Side-chain swaps in an antibody Fv designed against a Rieske domain protein

The target was a bacterial Rieske 2Fe-2S domain-containing protein.

Target sequence (residues cited without a prefix): MGKSRENKRKPPREGRTITVGRAESVPVGRGATVKMKDGSEIALFNVGGQFHAIENFCPHKGYPIADSRLYGNIVECEHHGWRFDVRNGECYTKAGCSLERFDVAIEDGWIRITI

Starting Fv (heavy chain H: and light chain L:, each numbered sequentially): VH: QVQLQQSGAELVRAGSSVKMSCKASGYDFTEHYMNWVKQRPGQGLEWIGYIFPGSGSISYNEKFKGKTTLTVDRSSSTAYMQLRSLTSEDAAVYFCARLPYGLYIKTKGNTYSWGQGTTLTVSS VL: DIQMTQTTSSLSASLGDRVTISCRASQDLDVPFNWYQQKPDGTVKLLIYYDDDLESGVPSRFSGSGSGTDYSLTISNLEHEDIATYFCQQSDESQITFGGGTKLEIK

In silico complex, binder last:
Amino acid sequence: MGKSRENKRKPPREGRTITVGRAESVPVGRGATVKMKDGSEIALFNVGGQFHAIENFCPHKGYPIADSRLYGNIVECEHHGWRFDVRNGECYTKAGCSLERFDVAIEDGWIRITI
Amino acid sequence: QVQLQQSGAELVRAGSSVKMSCKASGYDFTEHYMNWVKQRPGQGLEWIGYIFPGSGSISYNEKFKGKTTLTVDRSSSTAYMQLRSLTSEDAAVYFCARLPYGLYIKTKGNTYSWGQGTTLTVSS
Amino acid sequence: DIQMTQTTSSLSASLGDRVTISCRASQDLDVPFNWYQQKPDGTVKLLIYYDDDLESGVPSRFSGSGSGTDYSLTISNLEHEDIATYFCQQSDESQITFGGGTKLEIK
């Protein structure tokens, strides 16, 4: 696990919706990091105009995945090639290593995430 | 490396208009907001608004609606700001800048940059 | 509207000193603070973004801290190049707001 990244694990679940930024700032086929005030992170992806959010903490070594290459709905961690479905967090590389997903909505061009 | 090169100083009569430019290089102009900031002599910084060159989406500080028009020319990677009905209160240095978005989304910090500023003097 | 207050408008310190510049927001919107340096020639650059992240190329003697409505920029081991005015900044869905600035001089 990446030692400097342990505090970058997902935010605790609260059931509240937060505004994280402008949808147009994340181009189609790209990801972005959502950094919470407590230092936790969410990876946000724009796939064909649809937004998906999962943990920004690869279970292998804790590496971030938000800037990793997208192939359709699949993000591939650039360090060891672990693959995740961004829609649901499912890990295709190793069973039992799925990532939590978060609900995302776009309202008036603003990205809202429920944590 | 990101560079924002602003047009030269302007001396303009009260009541008229001025249009200044900000030419961007070293990044994809269409993927990042361009902000404009006012600084009167010896004063702090005041946000005017931003434009997203990829879509033309604009947000203005309410104080500057009616005073300011923001535009872009994507083919030349240039942002423009027009000020109308100039008064002595408009005499200032004006910056273009790529700023952090200020909410939860974090972008790479080394892509943030300020232009050198354009000084506007308003004559009576 | 958010008001950003830097109560100290100017500050004098000696080379090698540790200085702290304070910034207060009028309300807690749970959004990040950023810090900028404006050199005497008028050039502006980002120093700290998202409360405590150091911009690339900025010396590690600069650091940001704070929570709620109260934030600080700390400069350790002050150098001649640190002569500048320092601005805090915060934004929400409708506005970007800067503090009034703190001018730092070297004795």

None of these antibodies was made or assayed, and every structure and effect on binding described here is a prediction.

Mutant 1. The swap L:P32F, in CDR-L1, improved the modelled interface. The proline had only grazed K37, whereas the phenylalanine lay against K35, M36 and K37, where a target strand runs into a loop. Lysines have long hydrocarbon stems beneath their charged tips, and together with methionine these probably offered a good resting place for a broad nonpolar ring. This mutant became the parent sequence, the basis for further swaps and comparisons.

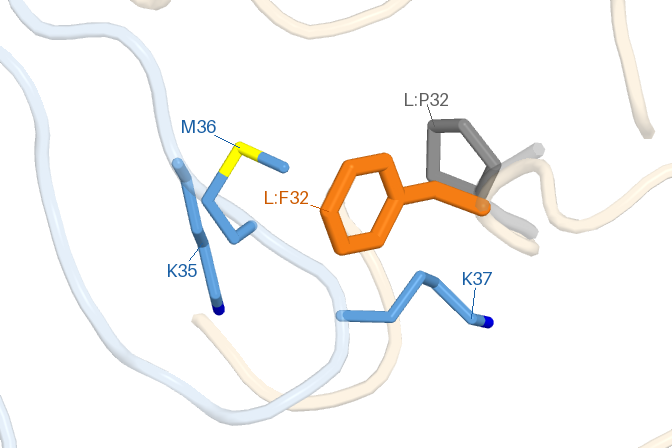
L:P32F beside K35, M36 and K37, with the old side chain in gray, the new one in orange and target residues in blue. Only one of the repeated predictions is pictured each time, with dashes for its possible hydrogen bonds; the description keeps to bonds found in a majority of the models.

Mutant 2. When H:Y33N in CDR-H1, L:D53Y in CDR-L2 and L:E93V in CDR-L3 were combined, the modelled interface deteriorated sharply. H:Y33 had rested on R22 and hydrogen-bonded to E24, but asparagine merely brushed R22 and W110. L:D53Y removed a salt bridge to K35. L:V93 still touched T19 and W110, without the glutamate's hydrogen bond to T19 or salt bridge to R112. The Fv also shifted, breaking the backbone bond between H:Y104 and V20. The loss of so much polar pairing was a likely cause, though no single swap could be blamed, and none was kept.

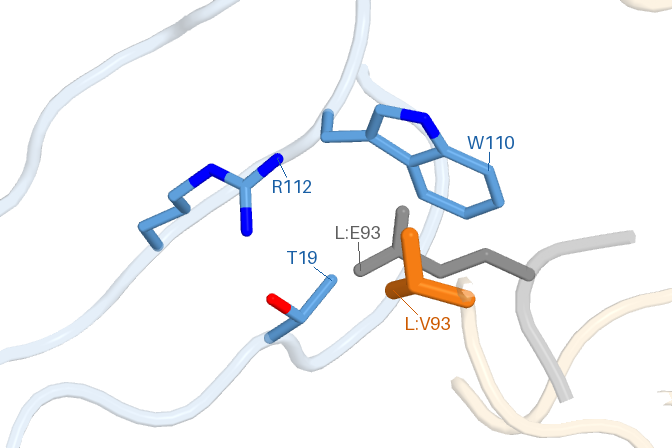
L:E93V with target residues T19, W110 and R112.

Mutant 3. H:F52H, in CDR-H2, left the modelled interface essentially unchanged. Phenylalanine had covered the helical residues E24 and S25. Histidine stayed against E24 and hydrogen-bonded to its backbone, but no longer reached S25. The new polar bond may have roughly repaid the lost contact. The parent sequence kept its phenylalanine.

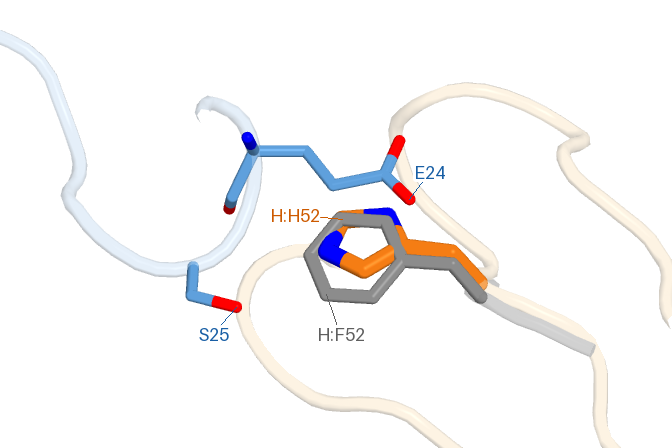
H:F52H with target residues E24 and S25.

Mutant 4. With L:F32A, the modelled interface deteriorated greatly. The ring had spanned K35, M36 and K37, and the remaining methyl group made only glancing contact with K37. Elsewhere, H:Y104 lost touch with I18. Because this swap was made alone, it supported the inference from mutant 1 that the site needed a side chain large enough to cover the patch. L:F32 was retained.

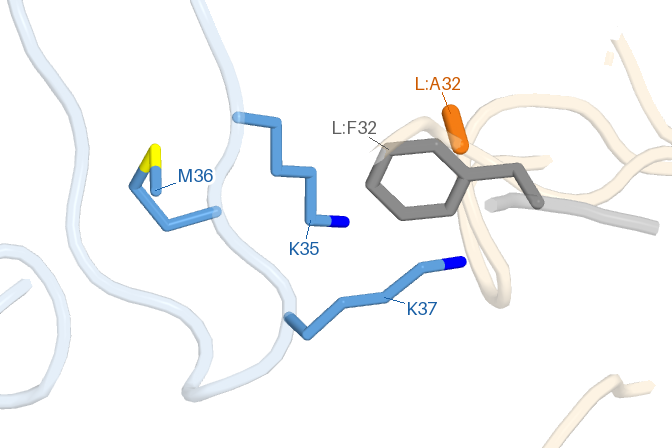
L:F32A with target residues K35, M36 and K37.

Mutant 5. The combination of H:Y101F in CDR-H3, L:Y50D in CDR-L2 and L:E93D made little difference to the modelled interface. H:F101 gave up the tyrosine's contacts with R22 and S25, while H:I105 gained one with V26. L:D50 replaced a hydrogen bond to the K35 backbone with a salt bridge to that lysine, but L:D52 lost its own bridge to it. The shorter L:D93 touched W110 and no longer engaged T19 or R112. Gains and losses may have cancelled, and the parent sequence stood.

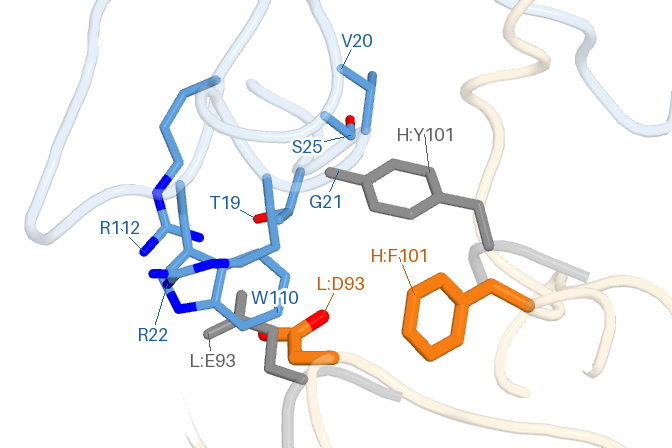
L:E93D and H:Y101F with target residues including T19, R22, S25, W110 and R112.

Mutant 6. H:L103Q and H:K108Y, both in CDR-H3, were introduced with L:F32E, and the modelled interface deteriorated severely. In the parent sequence, H:L103 had nestled against T19, V20 and W110, H:K108 had touched D67, and L:F32 had covered K35 through K37. The mutant could not be placed reliably on the target, so its contacts were unknown. Making hydrophobic contact residues polar or charged was a plausible cause, but the effects could not be separated. All three swaps were discarded.

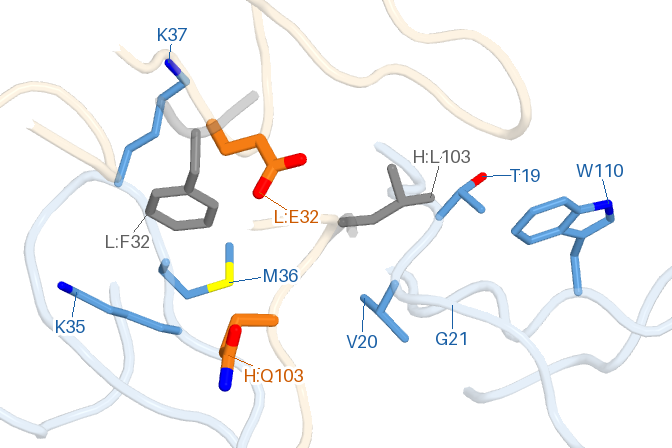
L:F32E and H:L103Q with target residues including V20, K35, M36, K37 and W110.

Mutant 7. After H:K106N, in CDR-H3, the modelled interface was much as before. Asparagine preserved the main-chain hydrogen bond to T33 and lost the lysine's contact with K35. A bond between backbones does not require a particular side chain, and contact between like-charged lysines was probably worth little. The swap was not carried forward.

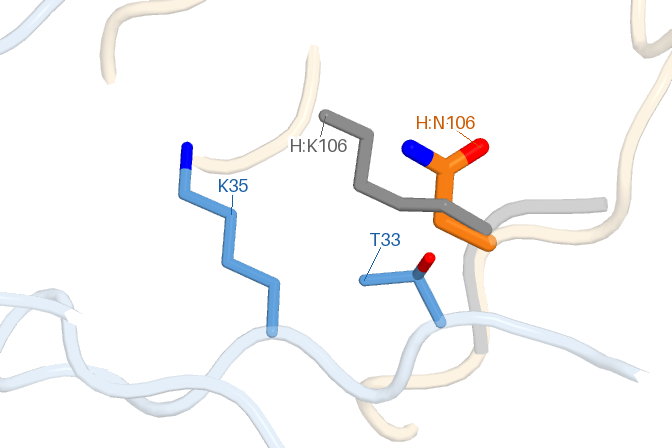
H:K106N with target residues T33 and K35.

Mutant 8. The modelled interface held steady under H:Y104L, also in CDR-H3. Tyrosine had lain against I18, V20 and M36 while its backbone bonded to those of V20 and K35, on separate target strands. Leucine kept the backbone pairing and the contact with V20, although L:Y50 lost its hydrogen bond to K35. A smaller hydrophobic side chain apparently sufficed here. The parent sequence remained as it was.

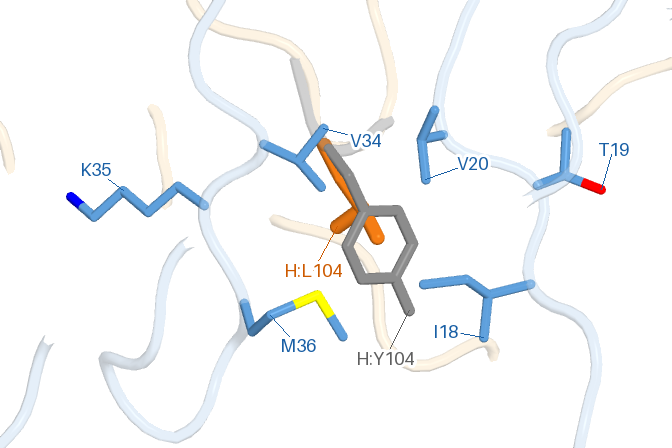
H:Y104L with target residues including I18, V20, K35 and M36.

Mutant 9. Together, H:F52M, H:Y101D and the CDR-L2 swap L:D52G caused the modelled interface to deteriorate. Methionine kept contact with E24 but not S25. H:D101 hydrogen-bonded to S25 in place of the tyrosine's contacts with R22 and S25, and L:G52 had no side chain to pair with K35. In addition, H:Y104 drew away from M36 and L:Y50 lost its bond to K35. A looser hold around K35 may have contributed, but each swap's share was unresolved. None was adopted.

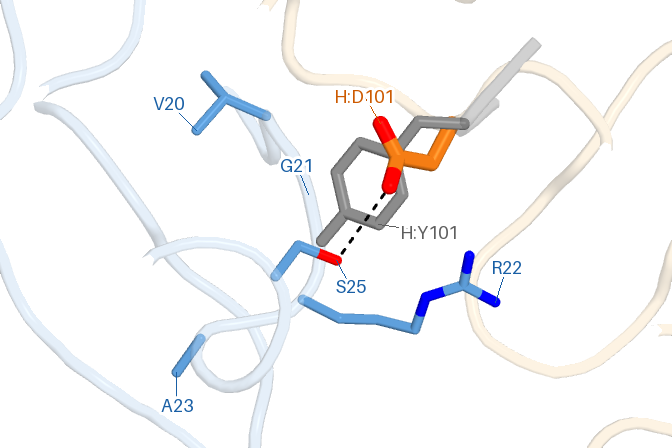
H:Y101D with target residues V20, G21, R22, A23 and S25.

Mutant 10. H:Y101I, made alone, improved the modelled interface. Its own contacts did not explain this, since the tyrosine had touched R22 and S25 and the isoleucine made no lasting contact with the target. Nearby, however, H:L103 now reached G21 and H:I105 reached V26. A more compact nonpolar residue may have let CDR-H3 settle closer. Phenylalanine and aspartate had been tried here only alongside other swaps, so they gave no clean test of that idea. H:Y101I joined L:P32F in the parent sequence.

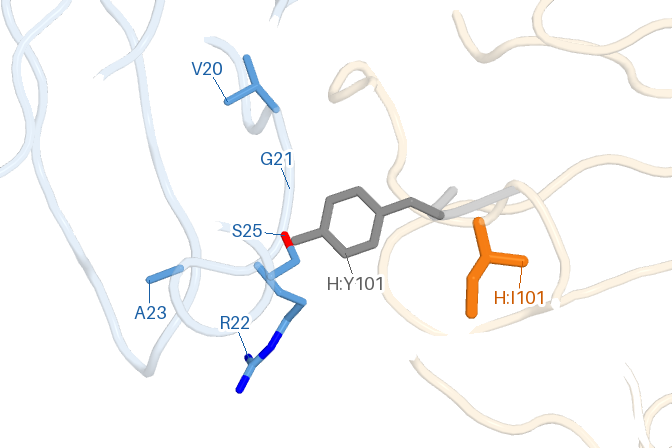
H:Y101I with target residues V20, G21, R22, A23 and S25.

Mutant 11. Repeated in the new parent sequence, H:Y104L again left the modelled interface about level. Leucine maintained the backbone bonds to V20 and K35 and stayed against V20, exchanging the tyrosine's contacts with I18 and M36 for one with V34. Meanwhile, H:K106 came close to the like charge of K35, and L:Y50 no longer leaned on that residue. The two hydrophobic side chains seemed nearly interchangeable, and the swap was not taken up in this round.

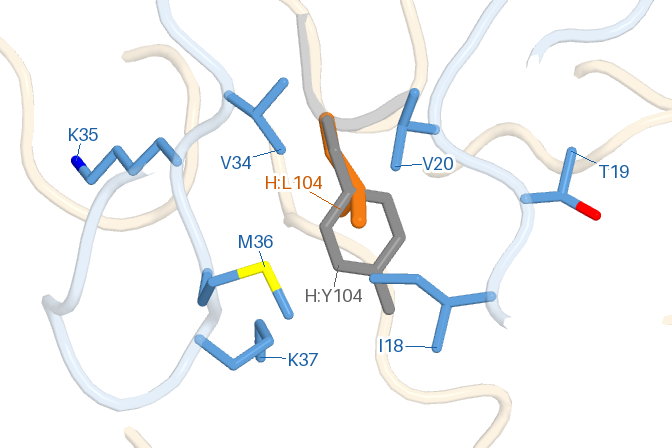
H:Y104L with target residues including I18, V20, V34, K35 and M36.

Mutant 12. No appreciable change in the modelled interface followed H:S57T, in CDR-H2. Both side chains carry a hydroxyl, and both hydrogen-bonded to E24. The bulkier threonine also pressed against that glutamate, apparently to little benefit. Serine stayed in the parent sequence.

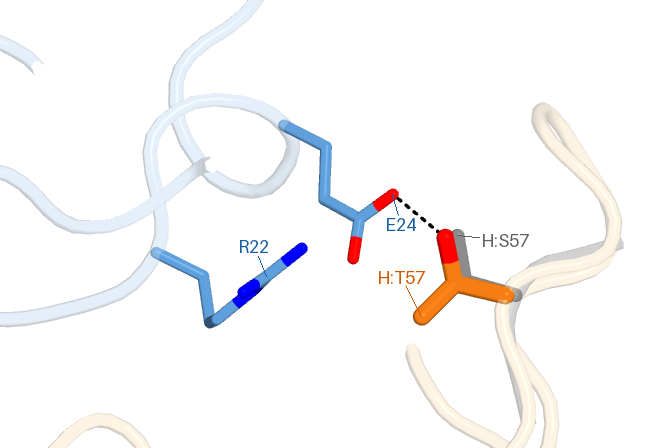
H:S57T with target residues R22 and E24.

Mutant 13. H:Y104D made the modelled interface deteriorate drastically. The tyrosine's contacts with I18, V20 and M36 vanished, and in a shifted pose the aspartate's backbone paired with T33 instead of V20 and K35. H:I105 also lost its hold on V20, and H:L103 left W110. Since leucine had been tolerated, the likely problem was placing a short, charged side chain among nonpolar ones, where it would have to shed water with little compensation. The swap was rejected.

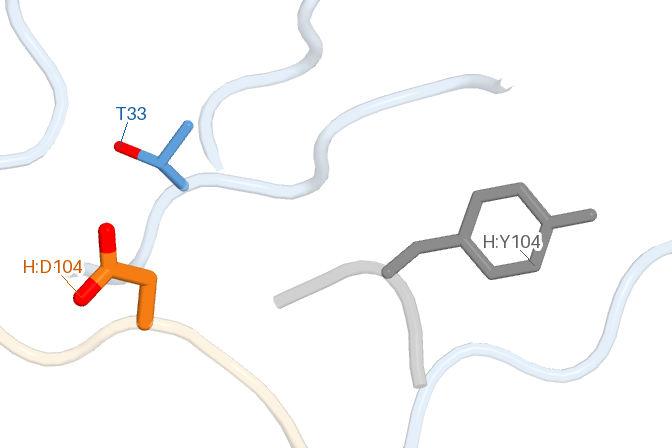
H:Y104D with target residue T33, the old binder laid onto the new pose.

Mutant 14. H:Y104L was combined with H:T107F in CDR-H3 and L:F33I in CDR-L1, and the modelled interface improved. H:L104 again touched V20 and V34 with its backbone bonds intact. H:T107 had only skimmed S25 and A32, whereas phenylalanine sat against S25, V26 and A32. Neither L:F33 nor L:I33 made steady contact with the target, and H:L103 lost its contacts with V20 and G21. As H:Y104L alone had been neutral, the new ring covering a largely nonpolar patch was the likeliest source of the gain, although an indirect effect of L:F33I could not be excluded. All three swaps entered the parent sequence.

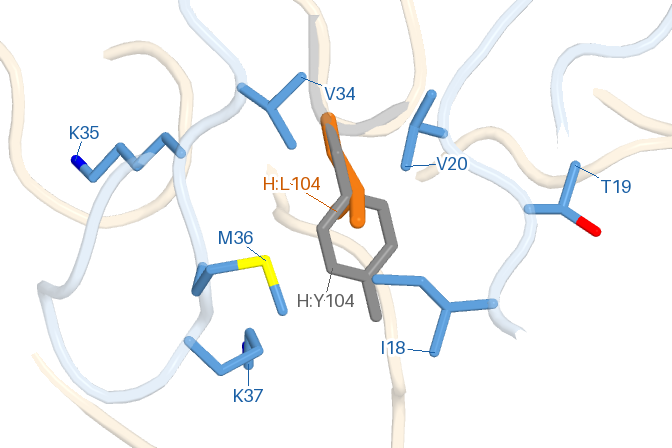
H:Y104L with target residues including I18, V20, V34, K35 and M36.

Mutant 15. With H:F107Q, H:K108W and L:F32D, the modelled interface deteriorated steeply. H:Q107 left the patch at S25, V26 and A32 and lay against D67. H:K108 had touched D67 and formed a salt bridge with E78, but tryptophan lay against V26, P27 and R30 instead. L:D32 retained contact only with K37. The pose shifted, and H:L103 replaced H:L104 in backbone pairing with V20, suggesting that the loop had slipped along the strand. Removing both phenylalanines may have allowed this, though the lost salt bridge could also have mattered. The swaps were dropped.

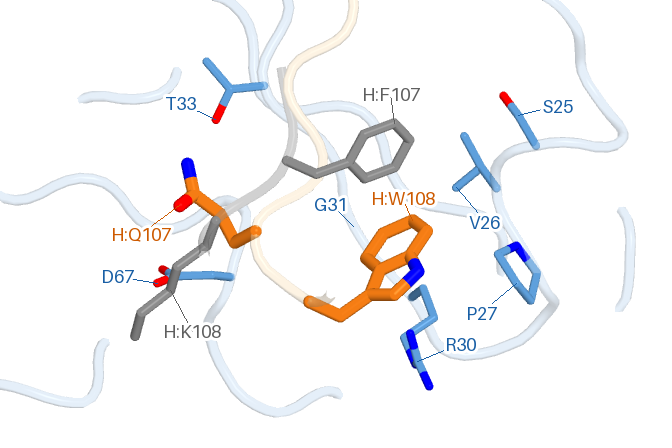
H:K108W and H:F107Q with target residues including S25, V26, P27, R30 and D67, the old binder laid onto the new pose.

The best design overall was mutant 14, which carried L:P32F, L:F33I, H:Y101I, H:Y104L and H:T107F. Its modelled interface was greatly improved over that of the starting Fv and was predicted with confidence.

Final sequence: VH: QVQLQQSGAELVRAGSSVKMSCKASGYDFTEHYMNWVKQRPGQGLEWIGYIFPGSGSISYNEKFKGKTTLTVDRSSSTAYMQLRSLTSEDAAVYFCARLPIGLLIKFKGNTYSWGQGTTLTVSS VL: DIQMTQTTSSLSASLGDRVTISCRASQDLDVFINWYQQKPDGTVKLLIYYDDDLESGVPSRFSGSGSGTDYSLTISNLEHEDIATYFCQQSDESQITFGGGTKLEIK

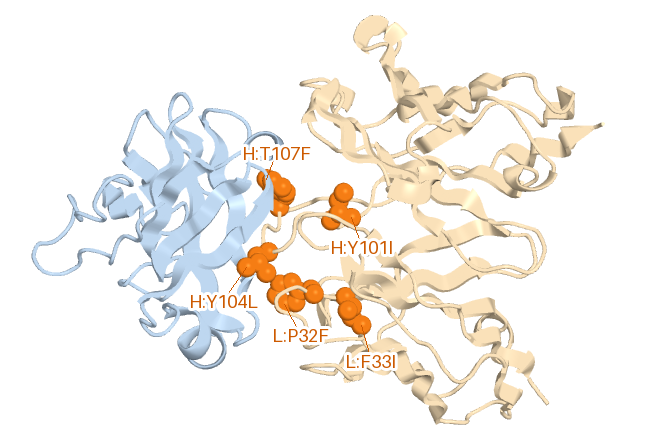
The whole final complex, with the target in pale blue, the binder in pale orange and the side chains that differ from the start as orange spheres.

Against this target, the predictions favored a CDR-H3 whose backbone, from H:104 to H:106, paired with the strand residues V20, T33 and K35, supported by hydrophobic side chains. These were H:L103 against W110, leucine or tyrosine at H:104 against V20, H:I105 against V20, V26 and L44, and probably phenylalanine at H:107 over V26 and A32. Isoleucine was preferred to tyrosine at H:101, apparently for indirect reasons. In the light chain, the clearest preference was for phenylalanine at L:32, lying across K35, M36 and K37.

Around this core, the favored design matched the target's polar groups. H:Y33, H:S55 and H:S57 offered hydroxyls to E24, and the aspartates from L:51 to L:53 met K35 and K37. H:E31 paired with R30, L:E93 with R112 and H:K108 with E78, although the worth of these pairings was never isolated. Histidine at H:52, threonine at H:57 and asparagine at H:106 were tolerated without gain. The predictions argued most directly against aspartate at H:104 and a very small side chain at L:32. On the weaker evidence of combined swaps, they also disfavored an acid at L:32, despite the target lysines nearby, and the removal of several polar partners at once.